# Side-chain replacements in a minibinder against a HicB family antitoxin

The binder covers a surface made of short β-strands, their connecting loops and an adjacent helix. The target is a type II toxin-antitoxin system HicB family antitoxin from Chloroflexota, and the binder is a helical protein of 79 residues.

Target sequence: MTKFEYPVVLEADDNETILATVPDVRGVHSFGEDEADAIDHAREALIVMFSAMMDDNEVIPAPSKVSRGGSVVSLPTLVASKLMIYNAMKEQGVTRSELARRLGGKNPTHITRLLNVLHQSRHDQIDEALAVLDQRITVDTKPKLSFVTSSKLGRAAPRAAMVQRPQPRYARSSMAATSAAASRTARKGSQADKAASAAMRRSGKGAKS

Starting binder: MEEEEEELIKELRKLFKAIFELKQTKDPEEREELIEVALKLIKKIEKNVKKLNFDKFFKIIVYYQLSKLIAEFIDAISN

Backbone model:
Amino acid sequence: MTKFEYPVVLEADDNETILATVPDVRGVHSFGEDEADAIDHAREALIVMFSAMMDDNEVIPAPSKVSRGGSVVSLPTLVASKLMIYNAMKEQGVTRSELARRLGGKNPTHITRLLNVLHQSRHDQIDEALAVLDQRITVDTKPKLSFVTSSKLGRAAPRAAMVQRPQPRYARSSMAATSAAASRTARKGSQADKAASAAMRRSGKGAKS
Amino acid sequence: MEEEEEELIKELRKLFKAIFELKQTKDPEEREELIEVALKLIKKIEKNVKKLNFDKFFKIIVYYQLSKLIAEFIDAISN
Repeated sequence: MTKFEYPVVLEADDNETILATVPDVRGVHSFGEDEADAIDHAREALIVMFSAMMDDNEVIPAPSKVSRGGSVVSLPTLVASKLMIYNAMKEQGVTRSELARRLGGKNPTHITRLLNVLHQSRHDQIDEALAVLDQRITVDTKPKLSFVTSSKLGRAAPRAAMVQRPQPRYARSSMAATSAAASRTARKGSQADKAASAAMRRSGKGAKS
Repeated sequence: MEEEEEELIKELRKLFKAIFELKQTKDPEEREELIEVALKLIKKIEKNVKKLNFDKFFKIIVYYQLSKLIAEFIDAISN
């Protein structure tokens, strides 16, 4: 049974940033402001790597067993589905041209999109491809339990007696679980990225100061 | 060879930190200093990834990371 959950190693640096690496897939790394952020970015990097490997017809590395309590990165459902199609093709020796033929003579662009993990394919197209490869998907789910909580056990339990602060500065906001989206809203404001684009175009060379 | 990869990842991490600090900083002189640091790191990373004989897939990830960081840098300058 194929699972697309990869172990991830998290390393803190002077408590300011987190480095995430995926040992099963050489070179996959990313950075985050906290553990959850680093894992999200590692997931993105892993998807980019798999896209490149699929374009080169490489074998996708299988995930190692995860140590109890270890951190993992899971692939989005659509990405996992496309990897299942790709893996079935490699196991059966089915080429892209042969897959196109089995699907009723689809053009090459259709197959390219289907095997592009960055493309939003319809679910019925995924089901059709798996069917002509004699594959049947079963779906299971796991509780997502606070991932940050399991990796932060040492920090999670200050004594109950600490009810009367003092108020330390900012450290409290990195509890990702409460509002990772909220803690990234400041970056969300930059999504109205208007002046930055214009400024860069106008002062491309001069901006190096 | 793995040491060179680790060094390039450290440079990318420094760039990430500089951009993160830039988003938090409002003082114009401090912002200008962080912009100079970020630009220097971008140039250094581009030079090193082209010059050194890295694995094809490692280069792809470095270029991906650098591209994302440059986009974030551009956004951060708008503040």

Binder helix 1 lies across the target's strands around Thr17 and Phe31, while binder helix 3 meets the target's helix from Glu44 to Asp56. All structures are computed, and each effect on binding is a judgement drawn from the modelled interface, not a measurement. Every candidate is built from the running best, initially the starting binder, and compared with it.

## p.Glu21Gln

This replacement removes the charge of binder Glu21, a helix 1 residue with no steady target contact. What follows for predicted binding is no net effect. Gln21 only grazes target Asn15, suggesting that the charge matters little at this peripheral site. The running best stands.

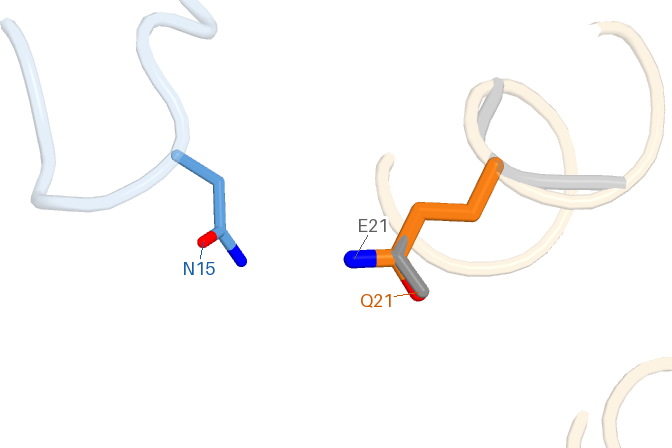
Close-up of p.Glu21Gln near target Asn15, with the old side chain gray, the new one orange and target residues blue. Each close-up shows one of several predicted models, with close polar atoms joined by dashes; the text counts only contacts that most of the models share.

## p.Phe16Leu

Binder Phe16, in helix 1, rests against target Thr17, Phe31 and Gly32. The leucine variant is predicted to underperform the running best by a large margin and is dropped. Leu16 reaches only target Phe31. Binder Ile9 also leaves that ring, and binder Arg13 loses its hydrogen bonds to the target backbone. Hydrophobicity alone seems unable to substitute for a broad aromatic face.

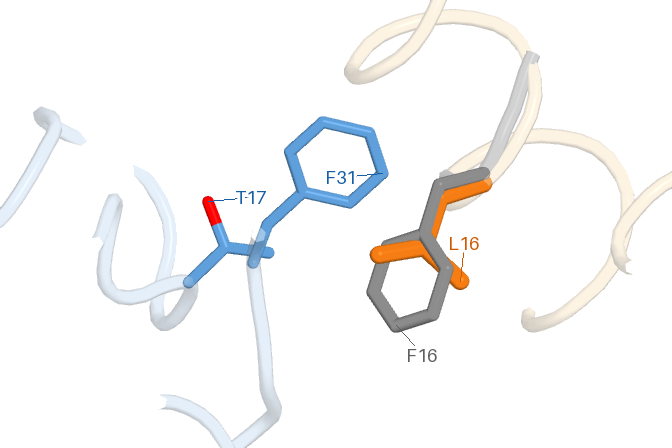
Close-up of p.Phe16Leu with target Thr17 and Phe31.

## p.Phe16Ala

The same binder ring, which spans target Thr17, Phe31 and Gly32, is cut back to a methyl group. The modelled complex is much less stable, and the candidate is discarded. Ala16 holds no steady contact, and binder Lys17 comes away from target Thr17. Alanine favors helices but is probably too short to reach the strands.

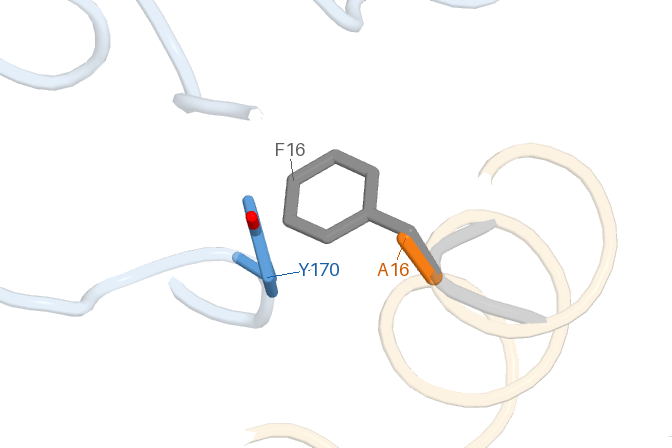
Close-up of p.Phe16Ala with target Tyr170.

## p.Phe16Ser

A small polar side chain takes the place of binder Phe16 over target Thr17, Phe31 and Gly32. The predicted consequence is a severe impairment of binding, so phenylalanine stays. Ser16 touches only target Phe31, while binder Ile9 and Arg13 lose contacts. Leucine, alanine and serine differ in polarity, yet all cover less of the target, which points to the ring's size and shape as the requirement.

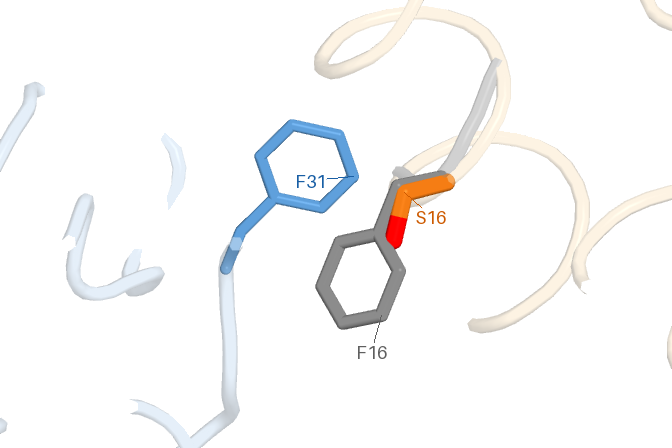
Close-up of p.Phe16Ser with target Phe31.

## p.Ile9Leu

Binder Ile9, in helix 1, lies against target His29 and Phe31 and is exchanged for its isomer. The variant's computed binding falls below that of the running best, and it is not kept. Leu9 retains only target His29, and binder Arg13 and Lys17 lose their hold on target Thr17. Moving the side-chain branch appears to reseat the helix.

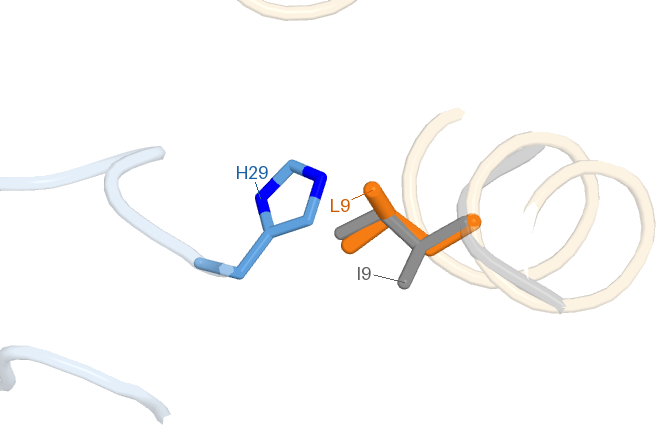
Close-up of p.Ile9Leu with target His29.

## p.Phe57Ser + p.Ser78Gly

In binder helix 3, Phe57 covers target Met49, Ala52, Met53, Asp56 and Glu58, whereas Ser78 has no steady contact. Following these replacements, the complex is predicted to be less stable, and neither is retained. Ser57 keeps target Met49 and hydrogen-bonds to Glu58, and Gly78 stays off the interface. Helix 1 contacts also rearrange. Lost nonpolar coverage is a plausible cause, but glycine can weaken a helix, and the effects are not separated.

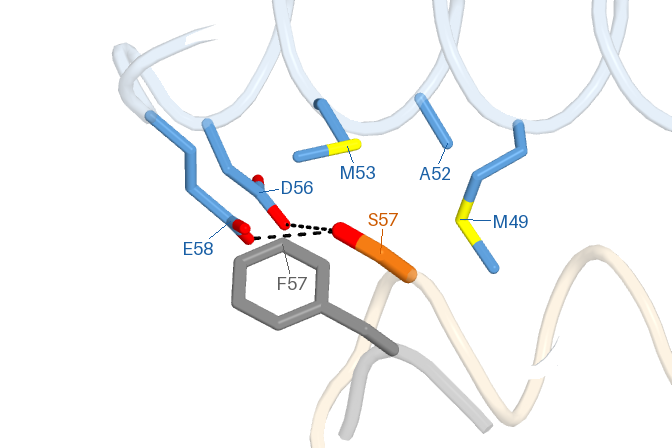
Close-up of p.Phe57Ser with target Met49, Ala52, Met53, Asp56 and Glu58.

## p.Ile61Pro

Proline replaces binder Ile61, which sits within helix 3 against target His29, Val48 and Met49. The expected result is a large loss of binding, and the candidate is set aside. Pro61 touches target Gly27 and Met49, and binder Arg13 loses its hydrogen bonds to target Thr17. Proline probably fits the site poorly and, lacking a backbone NH, may also distort the helix.

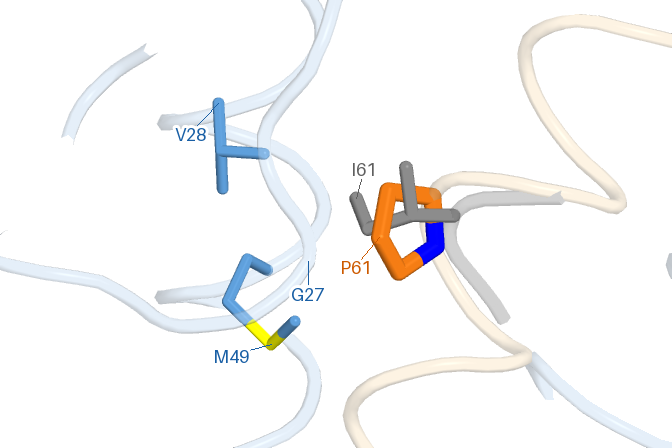
Close-up of p.Ile61Pro with target Gly27, Val28 and Met49.

## p.Arg13Trp

Binder Arg13, in helix 1, lies on target Asp13, Leu19 and Phe31 and hydrogen-bonds to Thr17 and the Glu11 backbone. The tryptophan variant is predicted to outperform the running best and takes its place. Trp13 spreads over target Glu11, Ala12, Asp13, Ile18, Leu19 and Phe31 while still hydrogen-bonding to Thr17. Binder Phe16 gains target Glu33, and binder Phe58 gains target Gly27. The indole likely suits these strands because it combines a wide, rigid surface with a hydrogen-bond donor.

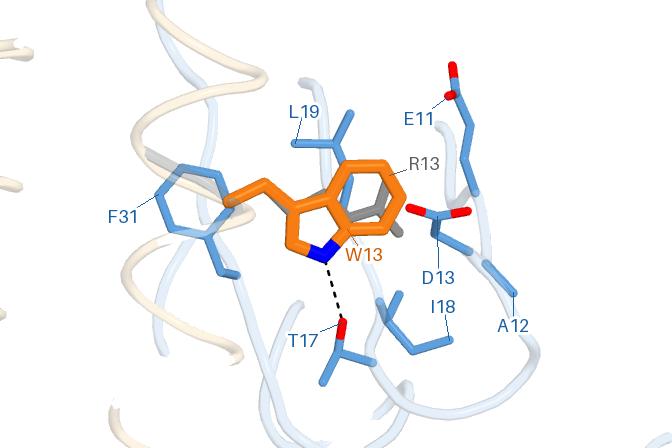
Close-up of p.Arg13Trp with target Glu11, Ala12, Asp13, Thr17, Ile18, Leu19 and Phe31.

## p.Ile61Tyr

In the running best, binder Ile61 contacts Ala45 and Met49 on the target's helix. With tyrosine here, the modelled complex is far less stable, so isoleucine stays. Tyr61 lies instead on target Gly27 and His29, hydrogen-bonding to the His29 backbone. That bond apparently does not repay leaving the nonpolar patch. Together with the proline result, this suggests a site that prefers a compact aliphatic side chain on a regular helix.

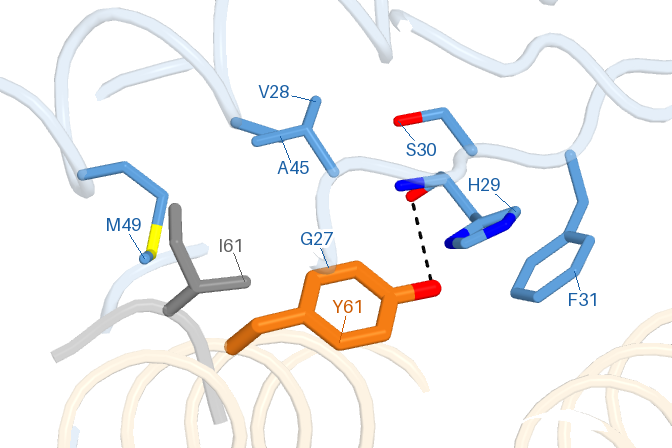
Close-up of p.Ile61Tyr with target Gly27 to Phe31, Ala45 and Met49.

## p.Lys17Ser + p.Gln65Asn

Both binder side chains are shortened. Lys17 in helix 1 now has no steady contact, while Gln65 in helix 3 touches target Phe31 and hydrogen-bonds to the His29 backbone. Predicted binding is enhanced, and the pair enters the running best. Ser17 hydrogen-bonds to target Asp13 and Asn15, and Asn65 preserves the glutamine's contacts. Shorter polar side chains may cost less to hold in place, although neither replacement can be credited alone.

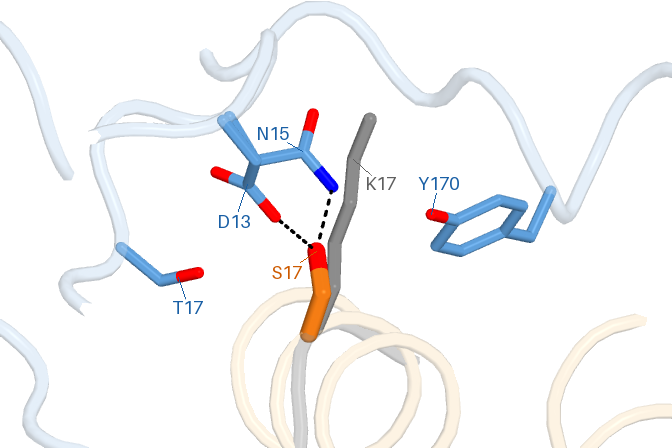
Close-up of p.Lys17Ser with target Asp13, Asn15, Thr17 and Tyr170.

## p.Trp13Arg + p.Gln24Glu

Binder Trp13, which covers the target's strands and hydrogen-bonds to Thr17, reverts to arginine. Binder Gln24, without a steady contact, becomes acidic. This variant's predicted binding falls far short of the running best, which is retained. Arg13 forms a salt bridge with target Asp13 but lacks the contacts with Ala12, Thr17 and Ile18, and Glu24 finds no partner. Losing the indole is the likelier cause, given the earlier single replacement at position 13, though Glu24 may contribute.

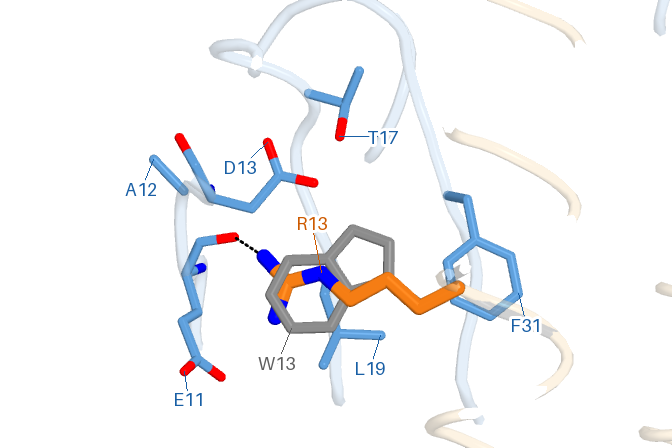
Close-up of p.Trp13Arg with target Glu11, Ala12, Asp13, Thr17, Leu19 and Phe31.

## p.Phe57Tyr

A hydroxyl is added to binder Phe57, the ring over target Met49, Ala52, Met53, Asp56 and Glu58. The complex is computed to be about equally stable, and the running best is unchanged. Although the binder adopts a different pose, Tyr57 keeps these partners and adds a hydrogen bond to target Asp56. The ring seems to do the work, with the new bond perhaps only replacing one to water.

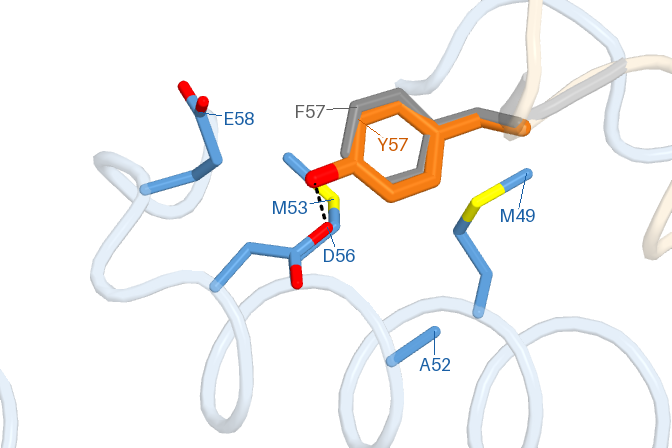
Close-up of p.Phe57Tyr with target Met49, Ala52, Met53, Asp56 and Glu58.

## p.Leu12Gln

Binder Leu12, in helix 1 against target Phe31, gives way to a polar amide. What follows is an enhancement of predicted binding, and this candidate becomes the running best. Gln12 still touches target Phe31 and now also lies against His29 and hydrogen-bonds to it. Binder Phe58 and Ile61 gain contact with that histidine too, while binder Asp55 loses a salt bridge with target Arg26. Glutamine probably fits because its methylenes can meet the phenyl ring while its amide pairs with the imidazole.

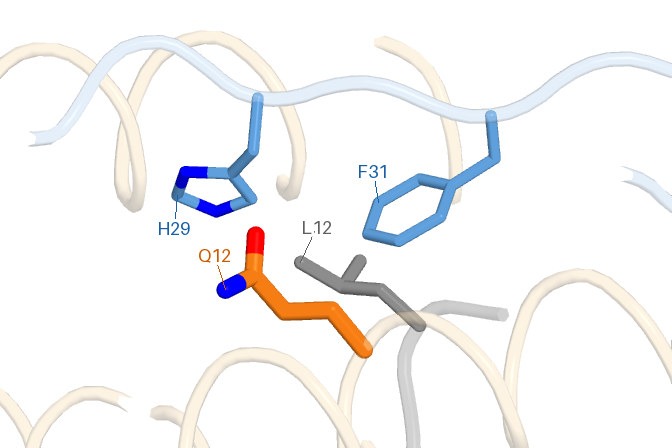
Close-up of p.Leu12Gln with target His29 and Phe31.

## p.Ala71Ile + p.Glu72Phe

Binder Ala71 and Glu72, in helix 3, have no steady target contacts, and both become larger hydrophobic residues. The variant's predicted binding parallels the running best, so the pair is not adopted. Neither side chain engages the target, and binder Asn65 slips off target Phe31. Nonpolar bulk appears to offer little without a partner.

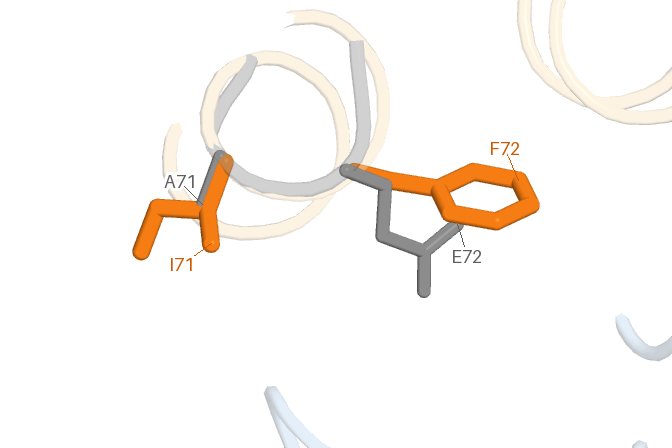
Close-up of p.Ala71Ile + p.Glu72Phe, with no target residue near enough to be drawn.

## p.Phe58Asn

Binder Phe58, in helix 3, leans on target Gly27 and His29. With asparagine in its place, the modelled complex is less stable, and phenylalanine is kept. Asn58 merely brushes target Arg26, Gly27 and Met49. Binder Gln12 and Ile61 lose target His29, although binder Asn65 gains target Ser30. The ring may therefore support the whole cluster around the histidine.

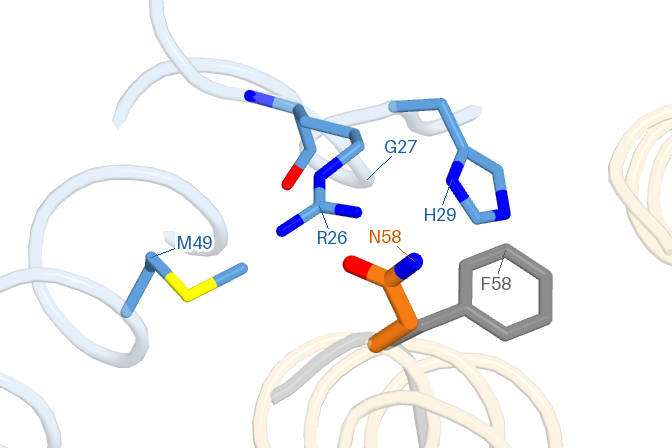
Close-up of p.Phe58Asn with target Arg26, Gly27, His29 and Met49.

## The final design

The best design overall carries p.Leu12Gln + p.Arg13Trp + p.Lys17Ser + p.Gln65Asn. It is predicted to bind far better than the starting binder, and its interface is modelled with confidence.

Final binder: MEEEEEELIKEQWKLFSAIFELKQTKDPEEREELIEVALKLIKKIEKNVKKLNFDKFFKIIVYYNLSKLIAEFIDAISN

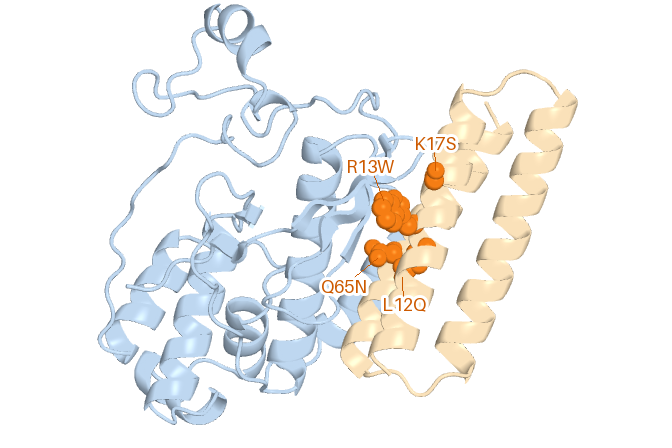
The final complex, with the target pale blue, the binder pale orange and the side chains that differ from the start as orange spheres.

## What the target wants from a binder

On binder helix 1, the predictions favor broad aromatic side chains over the target's strands: Trp13 across Glu11 to Asp13, Leu19 and Phe31, and Phe16 across Thr17 and Phe31 to Glu33. Around target His29, they favor the branching of binder Ile9, the amide of Gln12 and the ring of Phe58.

On binder helix 3, they favor phenylalanine or tyrosine at position 57 and isoleucine at 61, facing the nonpolar patch around target Met49. The short polar binder residues Ser17 and Asn65 are favored as a pair. Binder Tyr64 lies on the target's helix, and salt bridges join binder Glu5, Lys23, Lys56 and Lys68 to target Arg26, Glu33, Asp56 and Glu44, respectively, but none of these positions is tested.

The predictions argue against giving up the rings at binder positions 13, 16, 58 and probably 57, against leucine at 9, and against proline or tyrosine at 61. The replacements tried at 21, 71 and 72, which scarcely reach the target, bring no predicted benefit. New polar bonds appear to help where packing is preserved, and do not seem to make up for its loss.